Biochemist: The target is a PadR family transcriptional regulator from Thermoprotei, possibly one domain of it: MSDTKALERLRKKLTIENLWLYIIKIMMDEAKPLKAYDLKVKLRERFEINPPAVTVYTVIYRMNREGLLVKRVVKEETFYEPTNKGIEAFKQGVLFIEETLAKLKI

The starting minibinder is: GEEEKEKLVEKLIDKFSDDEIKTLRELFREIYNAGASSVEEMRKVIKKFMRENPVSPKVRKYLENLSDEQLKLLYKLYIN

Predicted starting complex, target first:
């Protein structure tokens, strides 16, 4: 069954347009530094979100510039960890979604 | 590899404006939609795109100077 345009926009807004939520969730669940490719694979495996590499790596780069992630270079490989700012933003984002859902429930 | 793709994304974002990044995304969407599977086919689509669309001088020069291997990597980056 095909979605309406409005529903498709909502699906994109909640997933691909806000990948940072899912990236931080993955990092918290794994509790260890992860490579960008690990994050791409886990987005697909855990959330069925499968954007192209350019989309994932752009989000990671922007998250780092915004202070939501930090880079760690180990043996010439780049790993990522969430910052306290990123974890707090994630918690506030989840609360916002929860509150919004509560208002919309029939 | 994937490290190479990650570094390429950083270079693109550092070099190009948001509008120029959008142009590259639109171009690679057209390459994919045209079914271009070889570098020669990709270059034909690129030439056509640059004739038919506003492309900044910086993006034009970048696309014109891509090696075959760089073009393949960009394609993989945008499609996979």
């Amino acid at each position: 069954m095909s979605d309406t345009k409005a529903l498709e926009r909502l699906r994109k807004k909640l997933t691909i347009e806000n990948l940072w939520l899912y990236i931080i969730k993955i990092m918290m669940d794994e509790a260890k530094p992860l490579k960008a490719y690990d994050l791409k694979v886990k987005l697909r495996e855990r959330f069925e979100i499968n954007p192209p590499a350019v989309t994932v790596y752009t989000v990671i780069y922007r998250m780092n510039r915004e202070g939501l992630l930090v880079k760690r270079v180990v043996k010439e490989e780049t790993f990522y960890e969430p910052t306290n700012k990123g974890i707090e933003a994630f918690k506030q984002g989840v609360l916002f979604i929860e509150e919004t859902l509560a208002k919309l429930k029939i | 590899g994937e490290e190479e793709k990650e570094k390429l994304v950083e270079k693109l974002i550092d070099k190009f404006s948001d509008d120029e990044i959008k142009t590259l995304r639109e171009l690679f969407r057209e390459i994919y939609n045209a079914g271009a599977s070889s570098v020669e086919e990709m270059r034909k689509v690129i030439k056509k795109f640059m004739r038919e669309n506003p492309v900044s001088p910086k993006v034009r020069k970048y696309l014109e100077n891509l090696s075959d291997e760089q073009l393949k990597l960009l394609y993989k980056l945008y499609i996979n």

Structural biologist: Nothing here is measured; every structure and every effect on binding is a model's prediction.

Biochemist: Binder E6 rests against target A36, Y57 and Y80, and hydrogen-bonds to that Y80. How would you characterise binding with E6L?

Structural biologist: Predicted binding is about unchanged, so the start remains the running best. Leucine contacts target Y57, T78 and Y80, and nonpolar packing may offset the lost hydrogen bond.

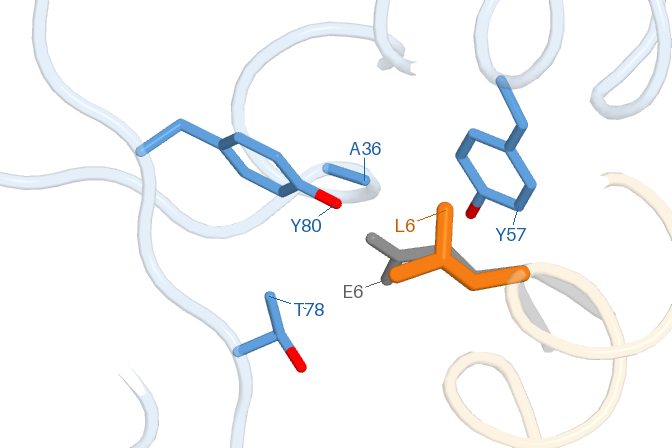
E6L is shown with the old side chain gray, the new one orange, and target A36, Y57, T78 and Y80 blue. Dashes in these pictures mark polar contacts in a single prediction; the text follows the consensus of the predictions, so the two can differ.

Biochemist: Binder L77 touches target A53 and V54, with a backbone hydrogen bond to V54. Where does L77R rank?

Structural biologist: Far below the running best in predicted binding, with no reliable placement. A long, charged side chain probably suits this nonpolar patch poorly.

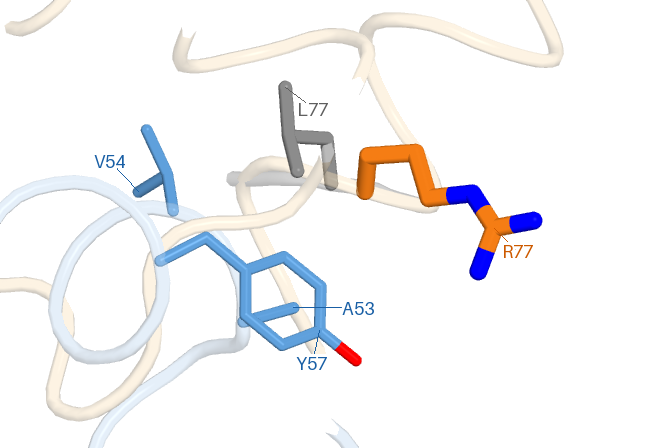
L77R is overlaid on the earlier pose, beside target A53, V54 and Y57.

Biochemist: Binder Y78 also touches target V54. What do E6V, L77F and Y78V together do to the complex's strength?

Structural biologist: They are predicted to weaken it greatly, leaving no dependable pose. Reshaping two contacting helices at once may spoil the fit.

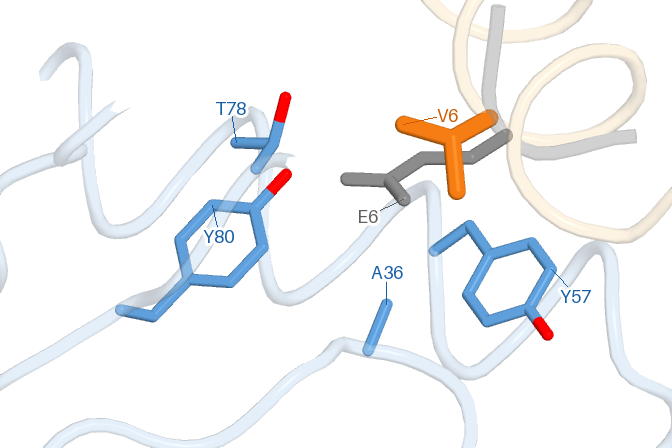
E6V is shown with target A36, Y57, T78 and Y80.

Biochemist: Binder E2 lies against target Y37 and hydrogen-bonds to target Y57. How is binding with E2L, L77I and Y78V?

Structural biologist: Severely impaired in the prediction, with the position uncertain. Isoleucine and valine branch near the backbone and may fit poorly around target V54, though neither change is isolated.

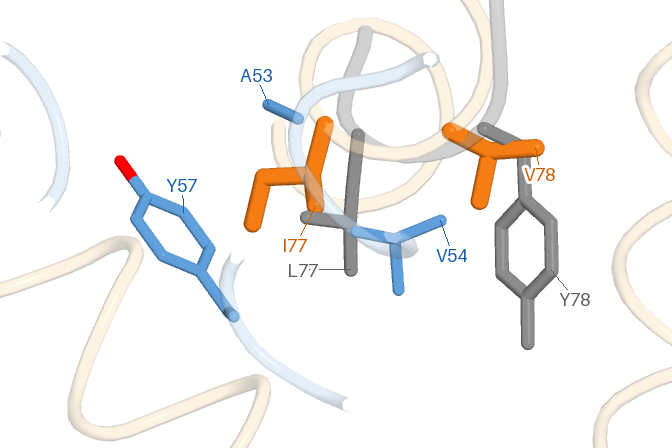
L77I and Y78V are shown with target A53, V54 and Y57.

Biochemist: Binder E3 sits near the like-charged target E77, while binder E10 touches target Y61 and forms a salt bridge with K71. Where does the E3S, E6Q, E10D, L77I mutant rank?

Structural biologist: Far below the running best, with no trustworthy predicted pose. The shorter aspartate might miss the lysine, among other possible causes.

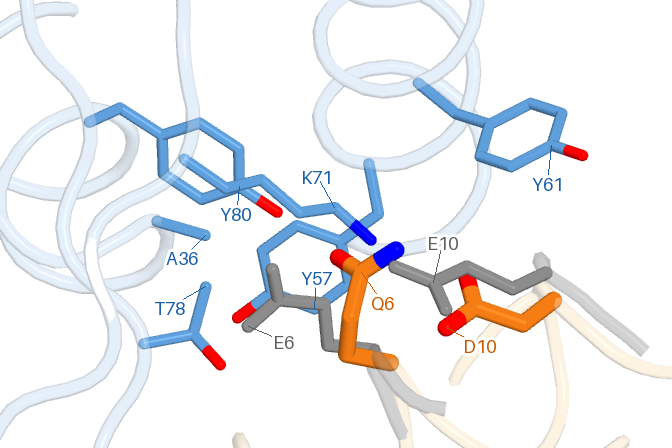
E6Q and E10D are overlaid on the earlier pose, near target Y57, Y61, K71 and Y80.

Biochemist: What do E2W, E10Q and Y78W, at positions touching target Y37, Y61 and V54 respectively, do to the complex?

Structural biologist: They weaken it sharply in the model, and no clear arrangement emerges. The tryptophans may crowd the interface, and glutamine cannot keep the salt bridge.

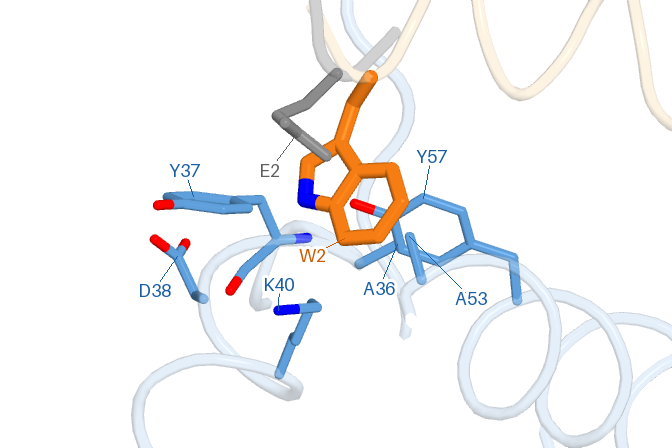
E2W is overlaid on the earlier pose, near target Y37, K40 and Y57.

Biochemist: Binder I13 touches target T58 and Y61, while binder K44 has no consistent partner. Characterise binding with E2H, I13V and K44A.

Structural biologist: Predicted binding is impaired. Valine keeps both contacts and histidine keeps target Y37, but the hydrogen bonds to target Y57 and Y80 disappear, which may explain the decline.

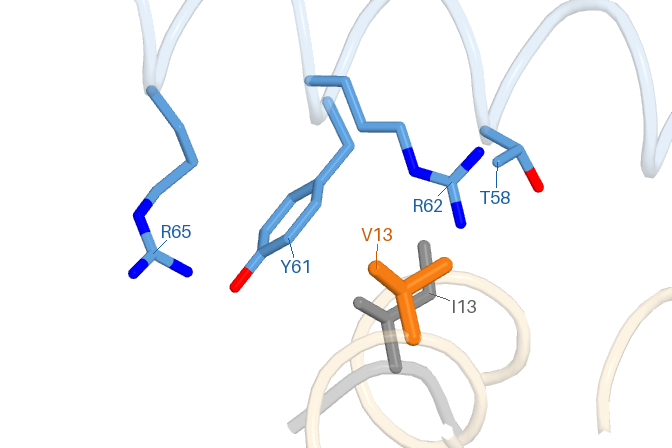
I13V is shown with target T58, Y61, R62 and R65.

Biochemist: How does E2V alone rank, replacing the glutamate that meets target Y37 and Y57?

Structural biologist: Far below the running best in predicted binding. Valine only grazes target Y57, and binder E6 stops packing against target Y80. Position 2 seems to need reach or polarity.

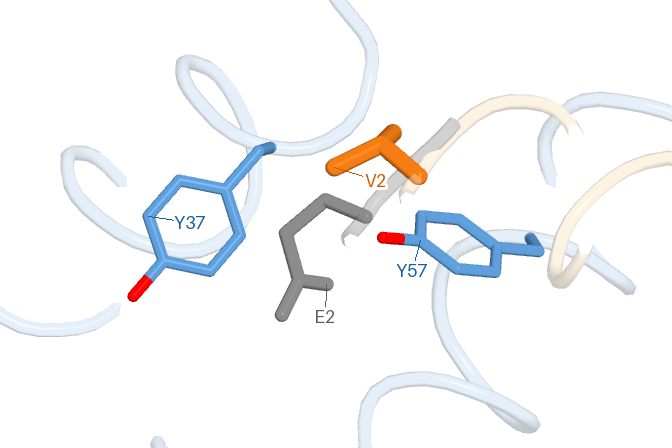
E2V is shown with target Y37 and Y57.

Biochemist: E2Q, E3F and E6A replace the glutamates near target Y37, E77 and Y80. What happens to the complex's strength?

Structural biologist: It is predicted to fall steeply, with no settled pose. Alanine may be too small for position 6, but the other mutations could contribute.

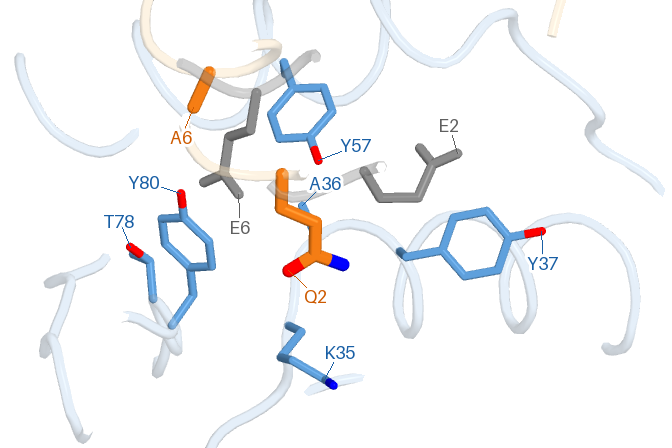
E6A and E2Q are shown with target A36, Y37, Y57 and Y80.

Biochemist: Binder N80 makes backbone hydrogen bonds with target K40 and A53. How is binding with E2A, L77E, Y78M and N80S?

Structural biologist: Greatly impaired, according to the model, which cannot place the binder reliably. A charge beside target A53 and V54 is one plausible cause.

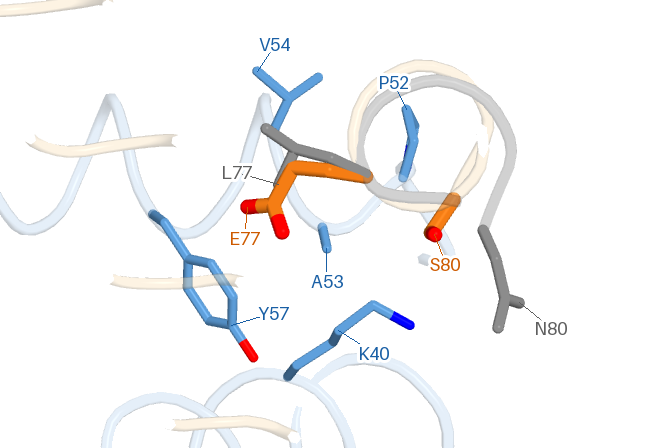
L77E and N80S are overlaid on the earlier pose, near target K40, A53 and V54.

Biochemist: Where does Y78F rank, changing only the ring that touches target V54?

Structural biologist: Above the running best in predicted binding, so it is carried forward. Phenylalanine keeps that contact, binder R25 gains a hydrogen bond to target T55, and binder N80 loses its bond to target A53. A ring without the hydroxyl probably suits this nonpolar spot better.

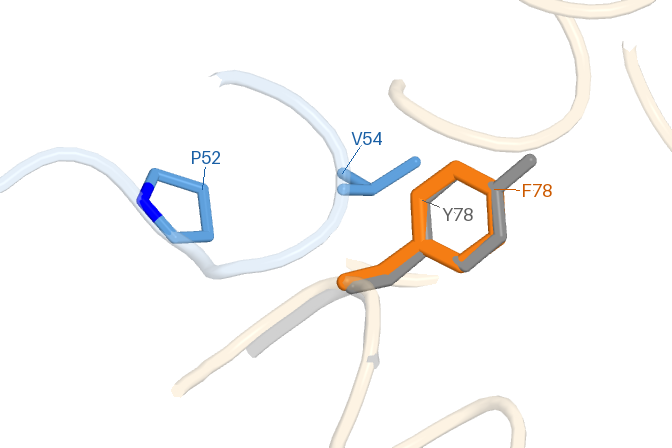
Y78F is shown with target P52 and V54.

Biochemist: Binder I21 has no consistent contact, while E2 and I13 meet target Y37 and Y61 among others. What do E2H, I13V and I21M do to the complex?

Structural biologist: They are predicted to strengthen it, and all join the running best. Histidine and valine keep their packing, and methionine brushes target V54 and T58. Binder E3 bonds to the target T78 backbone, and binder D14 packs against target Y61. E2H and I13V fare worse alongside K44A, so methionine or the F78 background may make the difference.

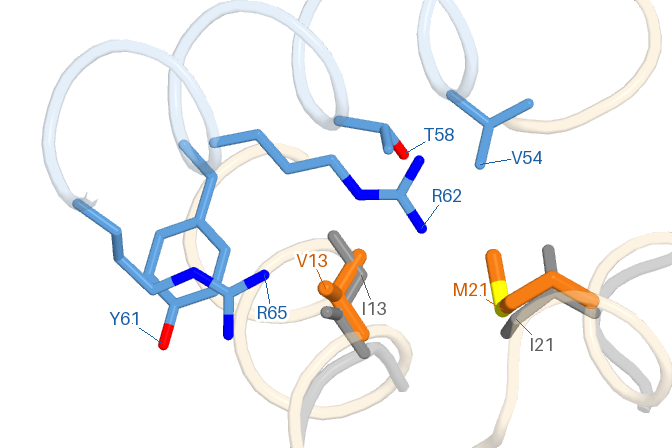
I13V and I21M are shown with target V54, T58 and Y61.

Biochemist: Binder L77 now touches target Y57 as well as A53 and V54. Characterise binding with E6N, L77I and F78Y.

Structural biologist: Predicted binding is severely impaired. Asparagine keeps the bond to target Y80, but isoleucine packs only against target V54. Reduced packing and the restored tyrosine hydroxyl may both cost something.

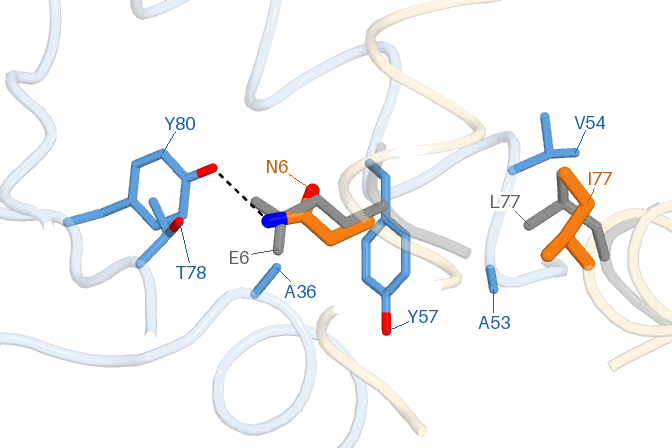
E6N and L77I are shown with target A53, V54, Y57 and Y80.

Biochemist: Binder D18 forms a salt bridge with target R62, and binder H2, E3 and F78 meet target Y37, T78 and V54. Where does the H2N, E3V, D18E, F78W mutant rank?

Structural biologist: Far below the running best in the prediction. Valine finds target E76 and tryptophan keeps V54, but asparagine leaves Y37 and glutamate scarcely meets R62. That salt bridge may depend on geometry as well as charge.

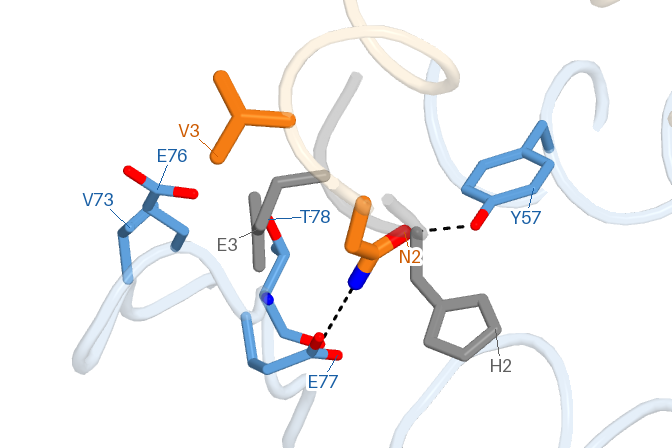
E3V and H2N are shown near target Y57, E76 and E77, with the old binder overlaid on the new pose.

Biochemist: Binder E10, D14 and D18 pair with target K71, R65 and R62. What do E10R, D14Y, D18N and L77A do to the complex?

Structural biologist: They weaken it greatly in the model. Arginine bonds to target Y80 but sits near the positive K71, tyrosine grazes Y61, and asparagine hydrogen-bonds to R62. Alanine makes only backbone bonds. Losing the salt bridges and leucine's packing probably both matter.

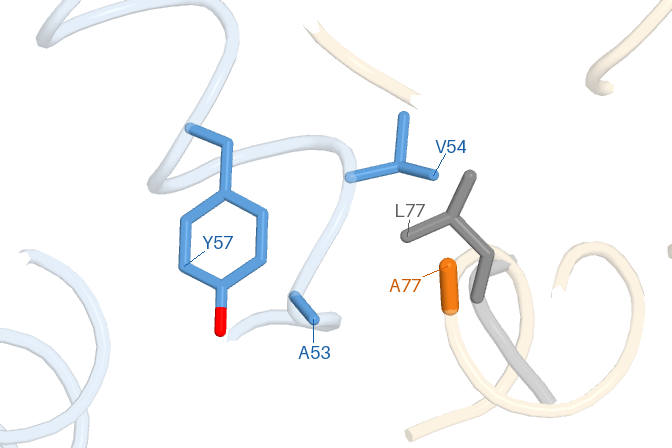
L77A is shown with target A53, V54 and Y57.

Biochemist: Binder K5 now just brushes target Y57, and binder E3 bonds to target T78. How is binding with E3S, K5R and L77E?

Structural biologist: Heavily impaired in the prediction, without a credible pose. Charge at binder position 77 is again a likely contributor.

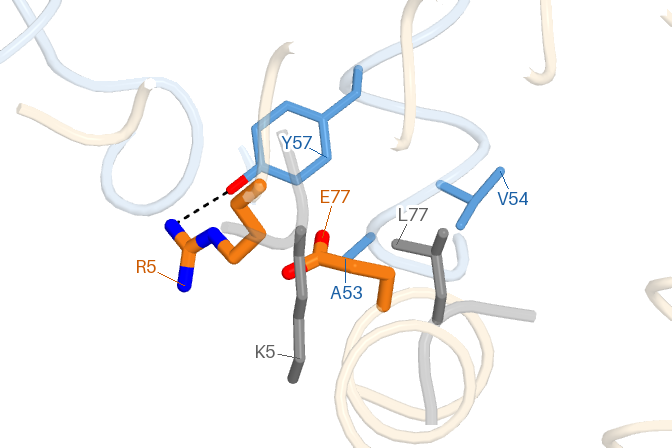
L77E and K5R are shown with target A53, V54 and Y57.

Biochemist: Binder V9 nestles among target V54, Y57 and T58. Where does the E6T, V9G, D14E, D18F mutant rank?

Structural biologist: Far below the running best, with its predicted position unresolved. Glycine may leave a cavity and loosen the helix, while phenylalanine cannot form the salt bridge to target R62.

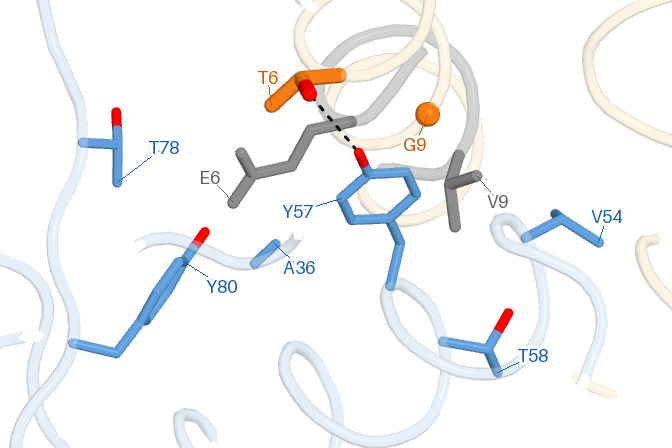
E6T and V9G are shown with target V54, Y57, T58 and Y80.

Biochemist: Binder E6 still meets target A36, Y57 and Y80, while binder K48, Q70 and K76 lack stable target contacts. What do E6L, K48R, Q70E and K76D do to the complex?

Structural biologist: They are predicted to strengthen it, making this the running best. Leucine lies against target Y57, T78 and Y80, while binder E3 gains packing with target E77 and T78 and another hydrogen bond to T78. E6L alone is neutral in the starting design, so the credit is unclear; added negative charge might complement the target's basic residues.

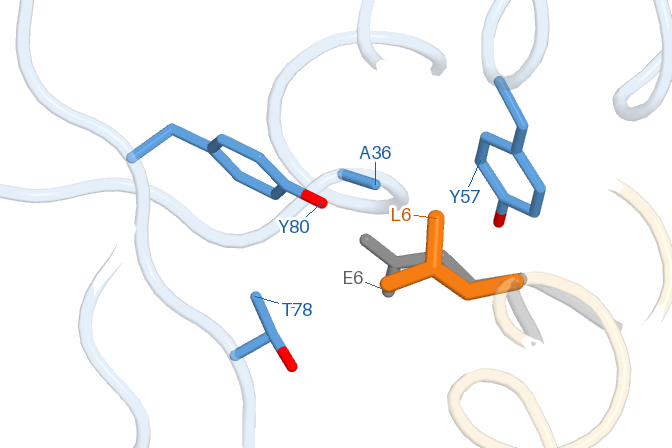
E6L is shown with target A36, Y57, T78 and Y80.

Biochemist: Characterise binding with L6F, which replaces that leucine against target Y57, T78 and Y80.

Structural biologist: Predicted binding is impaired, so leucine stays. Phenylalanine reaches target A36, Y57, I60, Y61 and Y80, but binder E3 loses its packing against target E77 and T78. The bulkier ring may displace the start of the helix.

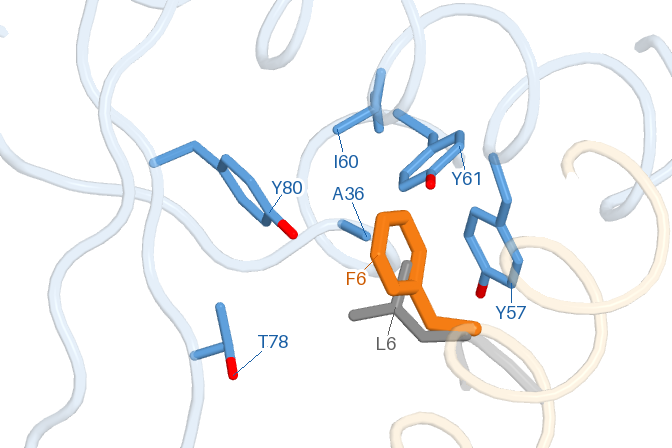
L6F is shown with target A36, Y57, I60, Y61, T78 and Y80.

Biochemist: Which design is best overall?

Structural biologist: The one carrying E2H, E6L, I13V, I21M, K48R, Q70E, K76D and Y78F. It ranks far above the start, with a confidently predicted interface: GHEEKLKLVEKLVDKFSDDEMKTLRELFREIYNAGASSVEEMRKVIKRFMRENPVSPKVRKYLENLSDEELKLLYDLFIN

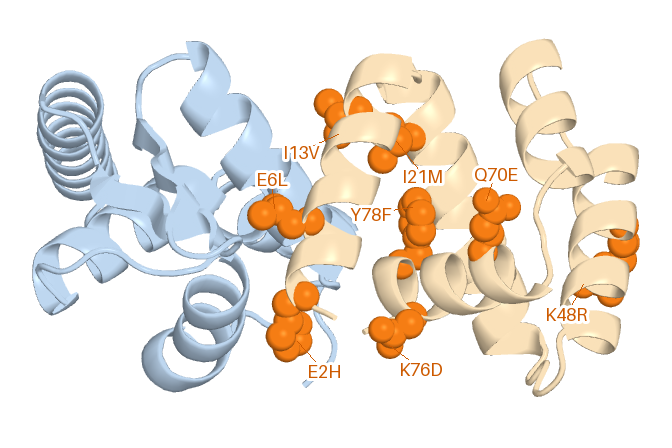
The final complex is shown with the target pale blue, the binder pale orange, and side chains that differ from the start as orange spheres.

Biochemist: What does this target want from a binder?

Structural biologist: The predictions favor moderately sized nonpolar side chains at binder positions 6, 9 and 13, against target V54, Y57, T58, Y61 and Y80, although glutamate also serves at 6. Binder L77 and F78 cover the patch around target V54, and every mutant replacing that leucine fares far worse.

Around this core, they favor binder E10, D14 and D18 opposite target K71, R65 and R62. They also favor histidine or glutamate at binder position 2 to reach target Y37, with binder E3 bonding to target T78.

They argue against charge at binder position 77, valine at 2 and phenylalanine at 6. Removing the salt bridges or putting glycine at 9 also looks unfavorable, though that evidence comes only from combined mutations.